The target is DMD35_15285, a bacterial protein of the UPF0235 family. Its site combines helical surfaces, a short stretch of strand and several loops, including an arginine-rich segment near the C terminus.

Target sequence: MRVDVKGTVVRVAVHVQPRASRSEIIGQHGAALKVRLQAPPVEGAANEALVRLLADSLGVPQRSVRVVAGAISRSKMVEVEGTTEDAVRALALPRNVTRRRSDG

The binder is an antibody Fv with these starting sequences: VH: EVQLVQSGAEVKKPGSSVKVSCKASGYTFTTFNIHWVRQAPGQGLEWIGEIDPGDGETNYNQKFKDRATLTVDKSTSTAYMELSSLRSEDTAVYYCAREMGLAGGIVAFLIWGQGTLVTVSS VL: DIQMTQSPSSVSASVGDRVTITCKASQGVDNALAWYQQKPGKSPKLLIYAAGVLQSGVPSRFSDSGSGTDFTLTISSLQPEDFATYFCQQSQSDPWTFGGGTKVEIK

Predicted complex (target, then binder):
């Protein structure tokens, strides 16, 4: 996953899958963080949903998260202040963890 | 600000039920699962179960599956935990907690309610 | 169920000391491990998740090492506000389970 650190800013490529039933981080898409967004029909709403999802997931203020490239594209570049490279990489760790027991 | 605010302390008799509420604010309620964890006096933490607030799907610790019921009310952004057939061993502080929403199924509890003391005594 | 065993159950330490707390899982948990701090009468606070990722706003004196079954929380220079109980938690397999806790007390 492509993650760049510049001073106090962490930069990450994001691939957006719109029109989801809920917003969620789902893993990796090539070098990008793959997300699903519950996208409303208005322009810019996907970017606002992305900022909210990442801020809530990382535990940072929304103002710390901004889309810096790809505003009208599914392939976006996002910058985050107040986080670390490790925290951003942890959003999409490649694992299969069972959330629910198969018998129960 | 992101918060989970729980209902007040309760005193219950053995054999009865308790229902604890957990009101979420400051984030999109349906995005993250809500978990319930309890702590008996002077003891460690014990996971009760979790609920997906989007569709109401639940996952219970087998220990509690016959007595615990997790529900949500999306219109009020409130999660509920009901525990039935109470015994003195159920005396504990009950917490709701919101997960971080990490991909790959890692569960960590970023936001916690303040806790609700449930005392079961005759 | 995956059992989490913490040691020691308590430690007596002075401000400035280096404190280490261990957590051992009964089965491999990969990197699905978190650490929490809890002060009396308060809710737990997330310190570290995913076996070494420091939560936003948590001081850098807190760190984690290990993977699989053996994990260590380190406080590099104990501060007055660090006197609390610490818990590990696994999320490799439900039920999500916690260690029994380690109380860090003033000497």
């Amino acid at each position: 996953m492509r993650v760049d650190v510049k001073g106090t800013v962490v930069r990450v490529a994001v691939h957006v899958q719109p029109r989801a039933s809920r917003s969620e981080i789902i893993g990796q898409h090539g070098a990008a963080l793959k997300v699903r967004l519950q996208a409303p029909p208005v322009e810019g709403a996907a970017n606002e949903a992305l900022v909210r999802l990442l801020a809530d997931s990382l535990g940072v203020p929304q103002r710390s998260v901004r889309v810096v490239a790809g505003a009208i594209s599914r392939s976006k570049m996002v910058e985050v202040e107040g986080t670390t490279e490790d925290a951003v990489r942890a959003l999409a760790l490649p694992r299969n963890v069972t959330r629910r027991r198969s018998d129960g | 600000e992101v918060q989970l605010v729980q209902s007040g302390a309760e005193v219950k008799k053995p054999g009865s039920s308790v229902k604890v509420s957990c009101k979420a604010s400051g984030y999109t309620f349906t995005t993250f699962n809500i978990h319930w964890v309890r702590q008996a006096p002077g003891q460690g933490l014990e996971w009760i179960g979790e609920i997906d607030p989007g569709d109401g799907e639940t996952n219970y610790n087998q220990k509690f599956k016959d007595r615990a019921t997790l529900t949500v009310d999306k219109s009020t952004s409130t999660a509920y935990m009901e525990l039935s057939s109470l015994r003195s061993e159920d005396t504990a502080v009950y917490y709701c907690a919101r997960e971080m929403g990490l991909a790959g199924g890692i569960v960590a509890f970023l936001i916690w309610g303040q806790g609700t003391l449930v005392t079961v005594s005759s | 169920d995956i059992q989490m065993t913490q040691s020691p159950s308590s430690v007596s330490a002075s401000v400035g000391d280096r404190v280490t707390i261990t957590c051992k899982a009964s089965q491999g948990v990969d990197n699905a491990l978190a650490w929490y701090q809890q002060k009396p009468g308060k809710s737990p606070k997330l310190l570290i998740y995913a076996a070494g990722v420091l939560q936003s706003g948590v001081p850098s004196r807190f760190s984690d090492s290990g993977s699989g079954t053996d994990f260590t929380l380190t406080i590099s220079s104990l501060q007055p506000e660090d006197f609390a109980t610490y818990f590990c938690q696994q999320s490799q397999s439900d039920p999500w389970t916690f260690g029994g806790g380690t109380k860090v007390e003033i000497k």

Every structure and binding outcome described here is a computed estimate, plausible but unmeasured. Binder residues are marked HC (heavy chain) or LC (light chain), and unmarked residues belong to the target. Numbering is sequential along each chain and follows no antibody scheme.

In the starting model, CDR-H3 sets HC L102 against L91 and HC A103 against I25 and I26. Acidic side chains meet the target's arginines: HC D52 pairs with R22, HC E50 and HC E99 with R99, LC D30 with R95, and LC D1 with R101. Each variant is made from the parent, meaning the best design so far, and compared with it.

HC Y27->N, in CDR-H1, gives a large predicted loss. The tyrosine only grazes D56, yet with asparagine the binder cannot be placed reliably on the target. So light a contact does not explain the result, and the ring may instead help to hold the loop in shape.

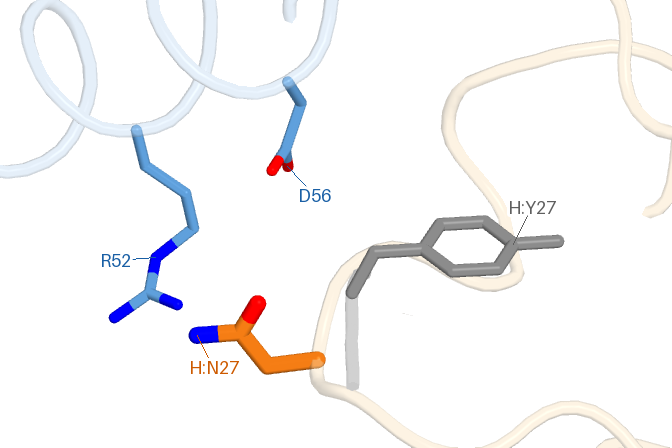
HC Y27->N overlaid on the parent's pose near R52 and D56, with the old side chain gray, the new one orange and target residues blue. In every panel, a dashed line is a polar contact in that particular model; some don't hold up in repeat predictions, and the text doesn't count them.

With HC A103->S, in CDR-H3, predicted affinity falls sharply. The alanine nestles against I25 and I26 and shares a main-chain hydrogen bond with L91, whereas the serine variant has no dependable binding mode. A hydroxyl is probably a poor match for this nonpolar patch.

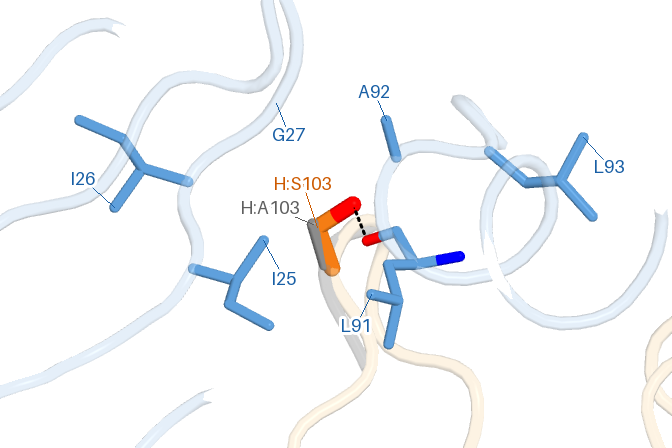
HC A103->S beside I25, I26, L91 and A92.

HC E50->Y, in CDR-H2, is predicted to destabilize the complex severely. The glutamate forms a salt bridge with R99, while the tyrosine variant yields no trustworthy arrangement of the partners. The substitution removes a charge and adds a bulky ring, either of which could matter.

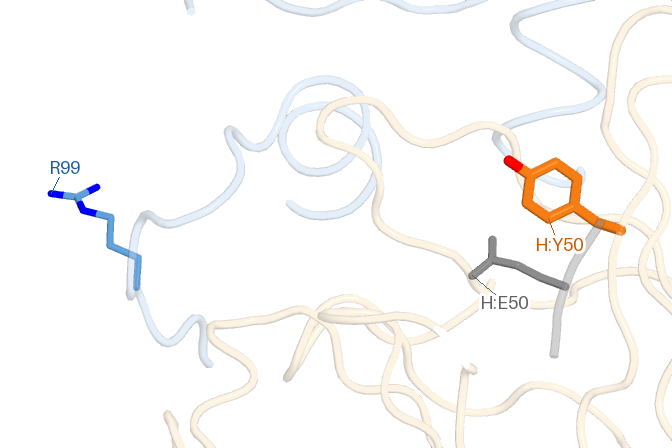
HC E50->Y next to R99.

The modelled interface deteriorates badly with HC G104->D, in CDR-H3. The glycine lies just within reach of L93, R95 and V97, and aspartate leaves the binding geometry uncertain. Even with an arginine nearby, the acid may lack room, or the loop may need the backbone freedom of glycine.

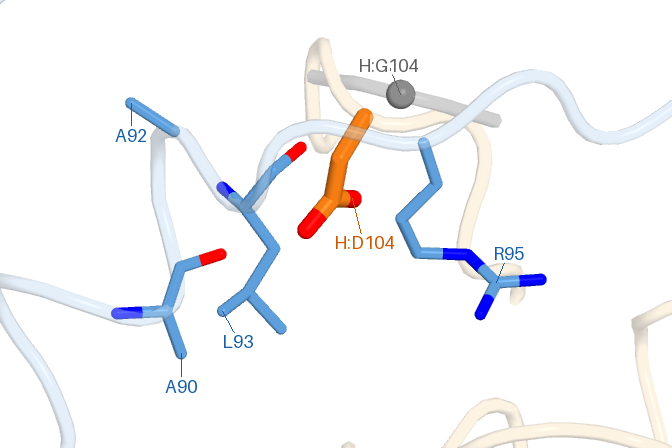
HC G104->D overlaid on the parent's pose near A90, A92, L93 and R95.

HC E50->Q leaves predicted affinity about level, and the parent is kept. The salt bridge to R99 disappears, and glutamine makes no lasting contact in its place. The charge therefore seems dispensable, perhaps because HC E99 also pairs with R99. This points to bulk as the likelier problem with tyrosine at the same position.

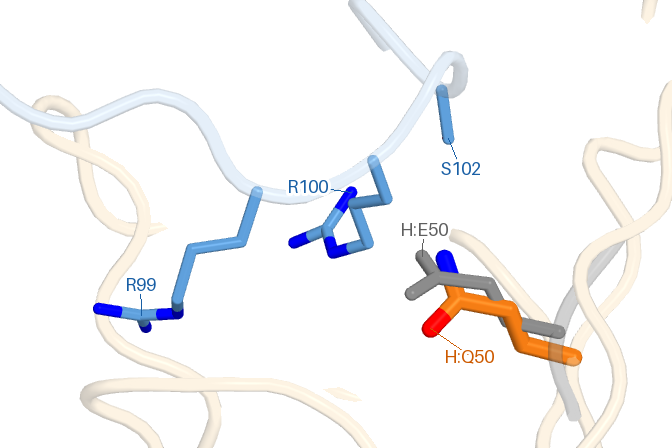
HC E50->Q with R99, R100 and S102.

HC E57->K, in CDR-H2, brings a predicted gain and is carried forward in the new parent. The glutamate has no persistent target contact, but the lysine rests against R101. Nearby, HC D55 gains a salt bridge to R101, and the backbone of HC T58 gains a hydrogen bond to S102. Charge attraction cannot explain a lysine beside an arginine, so the benefit may come from how the loop and the target's tail settle together.

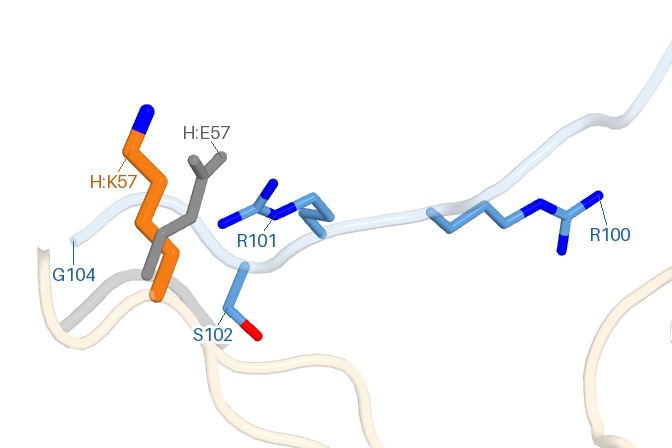
HC E57->K with the target's R100, R101, S102 and G104.

HC G104->A is computed to be strongly unfavorable. In this parent the glycine backbone hydrogen-bonds to R95, and with alanine no reliable complex emerges. Since both a methyl group and an acid are costly, the position probably depends on the small size or flexibility of glycine.

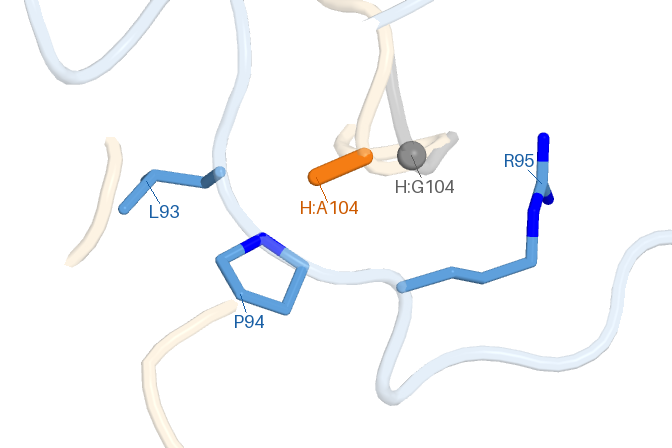
HC G104->A near L93, P94 and R95.

For LC A32->D, in CDR-L1, the predicted loss is large. The alanine brushes R95, and the aspartate variant cannot be positioned with confidence. LC D30, LC N31 and LC Q92 already engage that arginine in the starting model, so another carboxylate may be crowded or poorly solvated.

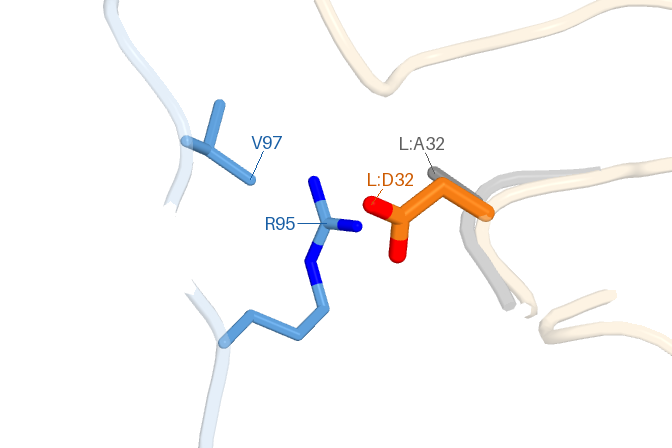
LC A32->D overlaid on the parent's pose beside R95 and V97.

LC A32->Y makes predicted affinity fall steeply. Where alanine only skims R95, tyrosine hydrogen-bonds to the P94 backbone and leans on N96. CDR-H3 changes too: HC I106 shifts from R95 to L93, and the backbone hydrogen bonds from HC M100 to S57 and from HC G104 to R95 vanish. The ring appears to make its contacts at the expense of CDR-H3, and both replacements suggest that this position should stay small.

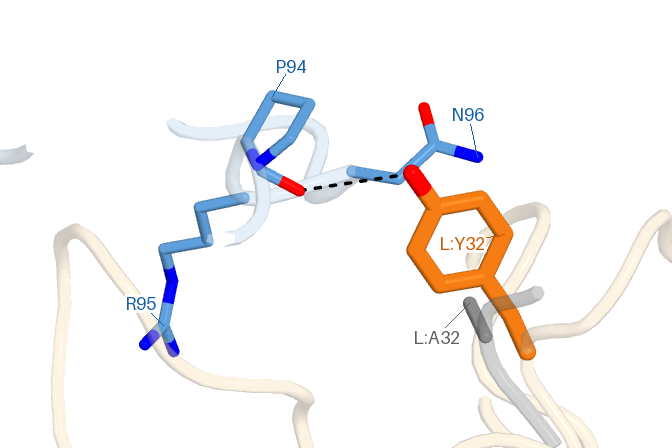
LC A32->Y with P94, R95 and N96.

LC D94->Y, in CDR-L3, is computed to be roughly neutral and is not retained. The aspartate's hydrogen bond to the R100 backbone gives way to glancing contact with R99 and R100. HC D55 and HC K57 also let go of R101, and HC T58 of S102. That these losses cost so little suggests that individual contacts at the end of the tail carry limited weight.

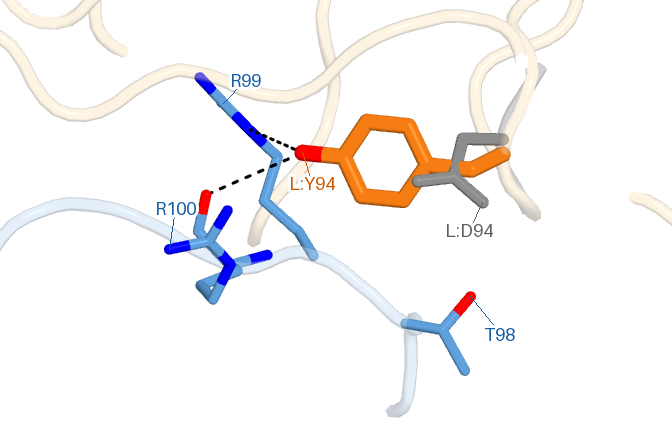
LC D94->Y alongside T98, R99 and R100.

With HC T31->N, in CDR-H1, the modelled interface improves greatly, and this variant becomes the parent. Threonine makes only faint contact with S23 and L53. Asparagine sits against S23 and hydrogen-bonds to its backbone, while its own backbone bonds to R22.

Around it, HC Y27 closes onto D56, the HC T28 backbone bonds to D56, and HC N33 bonds to R22, although HC K57 loses its contact with R101. The unbranched amide seems to suit the exposed backbone of this target loop and to help seat CDR-H1 as a whole.

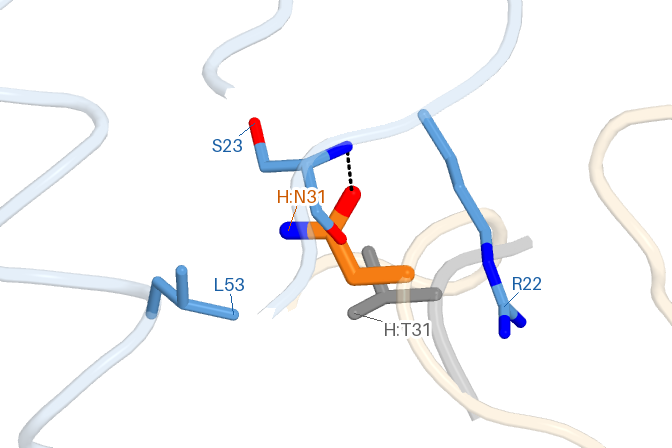
HC T31->N with R22, S23 and L53.

HC N33->E, in CDR-H1, is predicted to destabilize the complex. The asparagine hydrogen-bonds to R22, whereas the glutamate forms a salt bridge with R101. HC N59 picks up contacts with R100 and R101, but R22 loses its bond to the HC N31 backbone and its close fit against HC D52. The hold on R22 appears to be worth more than added contact with the tail.

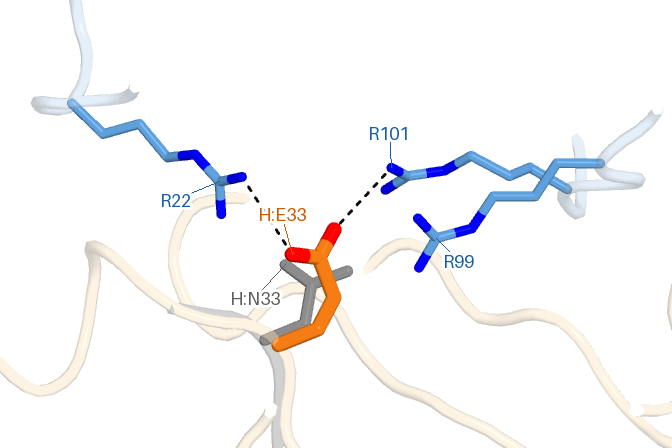
HC N33->E among R22, R99 and R101.

A large predicted loss follows HC G101->Y, in CDR-H3. The glycine lightly touches I25 and S57, and the tyrosine variant has no convincing placement. There is probably no space for an aromatic ring where the loop passes between the target's strand and helix.

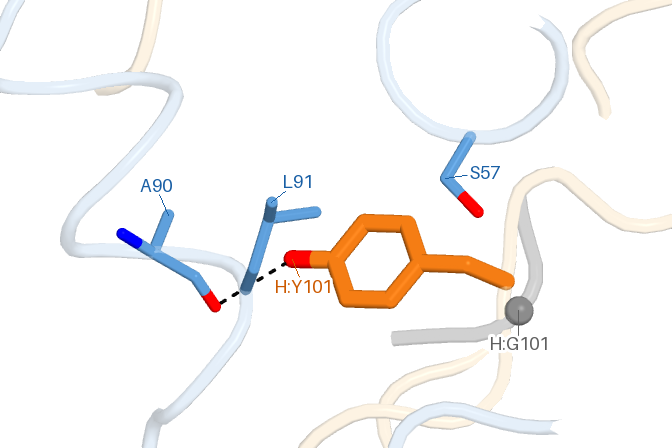
HC G101->Y near S57, A90 and L91.

Predicted affinity hardly moves with LC N31->Y, in CDR-L1, so the parent stands. A hydrogen bond to R95 is exchanged for packing against L93 and R95, and HC N59 gains a bond to the R100 backbone. The ring's surface contact seems roughly to repay the lost polar interaction.

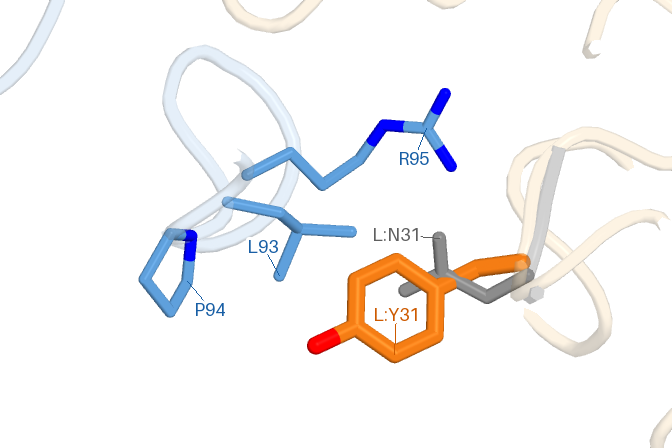
LC N31->Y beside L93, P94 and R95.

HC A103->S, now on the parent carrying HC T31->N/E57->K, is computed to be unfavorable. Serine keeps the contacts with I25 and I26 and the main-chain bond to L91, and adds a side-chain hydrogen bond to the L91 backbone. However, it loses contact with A92, HC Y27 and HC T28 release D56, and HC D52 no longer lies snugly against R22. In either parent, burying a hydroxyl here probably costs more than it returns.

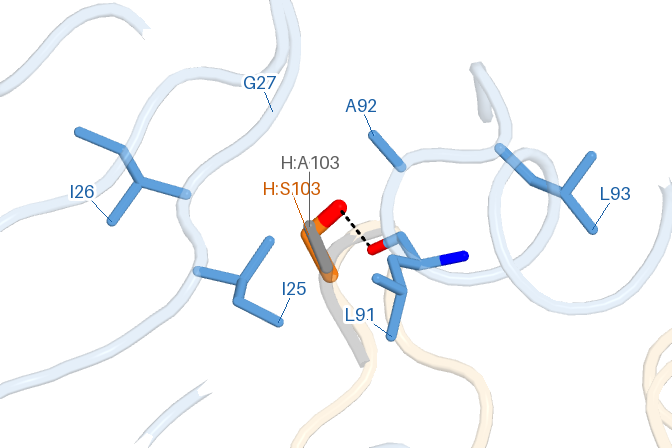
HC A103->S with I25, I26, G27, L91, A92 and L93.

HC D52->T, in CDR-H2, makes no appreciable difference to predicted binding and is not carried forward. Aspartate lies against R22 in a salt bridge, while threonine scarcely reaches it, and the bond from HC T28 to D56 also goes. The contacts do not explain why this is tolerated, but the salt bridge appears to be nonessential.

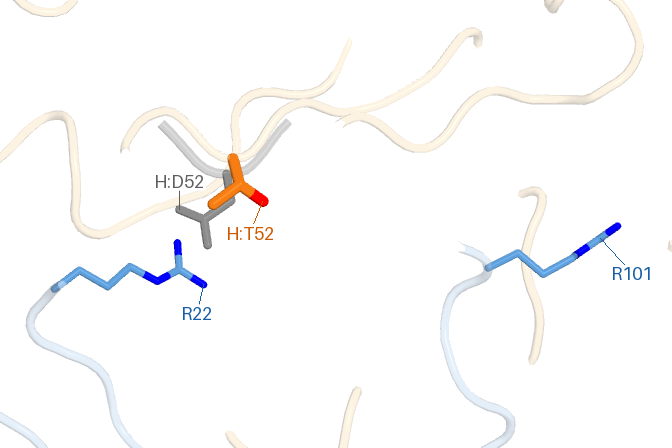
HC D52->T with R22 and R101.

The framework substitution LC Y49->L causes the modelled interface to deteriorate sharply. Tyrosine grazes A87 and A90, and leucine only A90. LC V53 gains contact with A90, and HC N59 and LC D94 bond to the R100 backbone. Meanwhile CDR-H1 loses the contacts of HC T28 with D56, HC N31 with R22, and HC F32 with S57. The tyrosine may act as a support that sets the binder's angle against the target.

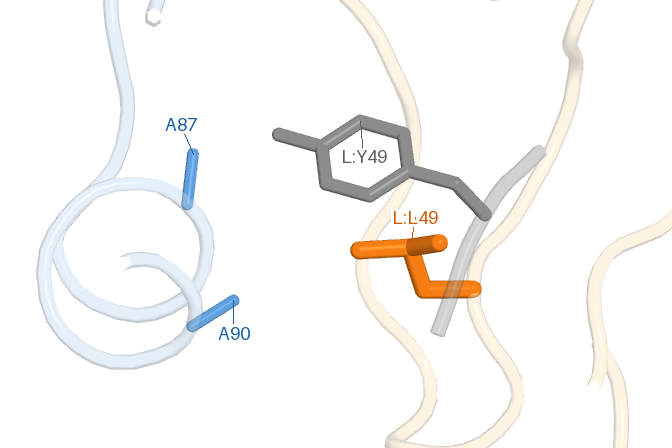
LC Y49->L next to A87 and A90.

With HC N31->D, predicted affinity falls a long way. Aspartate preserves the packing and hydrogen bond at S23, but the backbone bond to R22 is lost. So are the contacts of HC Y27 and HC T28 with D56 and the close fit of HC D52 against R22. Because the side chains are nearly identical in shape, the likely cause is the added charge or the missing amide donor.

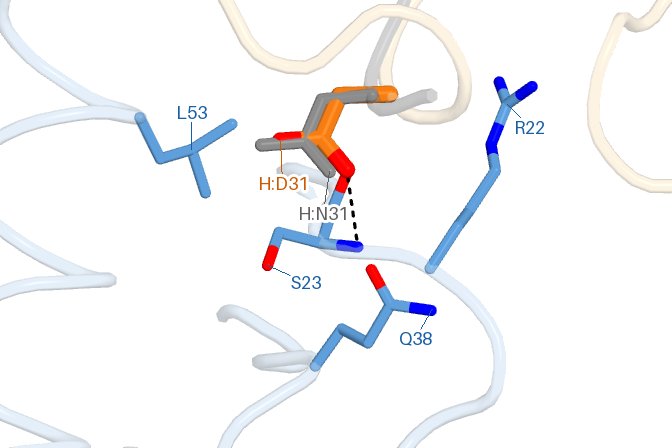
HC N31->D with R22, S23, Q38 and L53.

The best design overall is HC T31->N/E57->K with the light chain unchanged. It shows a large predicted gain over the start, and its interface is modelled with confidence.

Final sequences: VH: EVQLVQSGAEVKKPGSSVKVSCKASGYTFTNFNIHWVRQAPGQGLEWIGEIDPGDGKTNYNQKFKDRATLTVDKSTSTAYMELSSLRSEDTAVYYCAREMGLAGGIVAFLIWGQGTLVTVSS VL: DIQMTQSPSSVSASVGDRVTITCKASQGVDNALAWYQQKPGKSPKLLIYAAGVLQSGVPSRFSDSGSGTDFTLTISSLQPEDFATYFCQQSQSDPWTFGGGTKVEIK

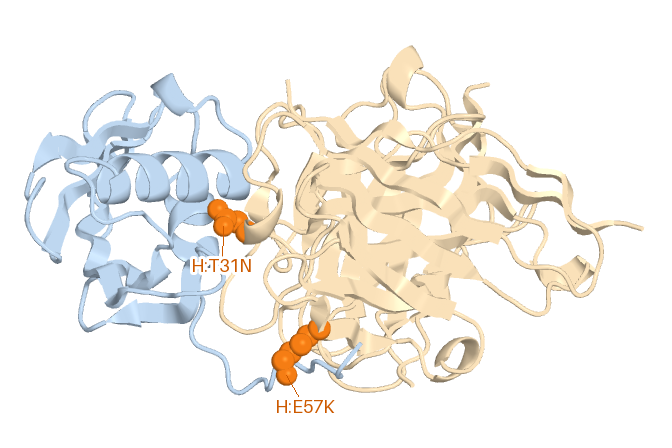
The whole final complex, with the target pale blue, the binder pale orange and the side chains of HC T31->N/E57->K as orange spheres.

For this target, the predictions favor a binder that seats CDR-H1 across R22, S23, D56 and S57. That calls for neutral amides at HC N31 and HC N33, with the aromatic HC Y27 and HC F32 against the helix. In CDR-H3 they favor a small nonpolar side chain at HC A103, facing I25 and I26, and glycine at HC G101 and HC G104. Beside R95, LC A32 is best left small, and LC Y49 is best left aromatic despite its slight direct contact.

Toward the target's tail, lysine is preferred over glutamate at HC position 57. HC E50, HC D52, LC N31 and LC D94 offer some latitude, accepting glutamine, threonine, tyrosine and tyrosine respectively with little predicted change. The predictions argue against bulky rings at HC E50, HC G101 and LC A32, against a hydroxyl at HC A103, and against adding acids merely because arginines are close. New contacts tend to be a poor trade when they loosen CDR-H1 or CDR-H3.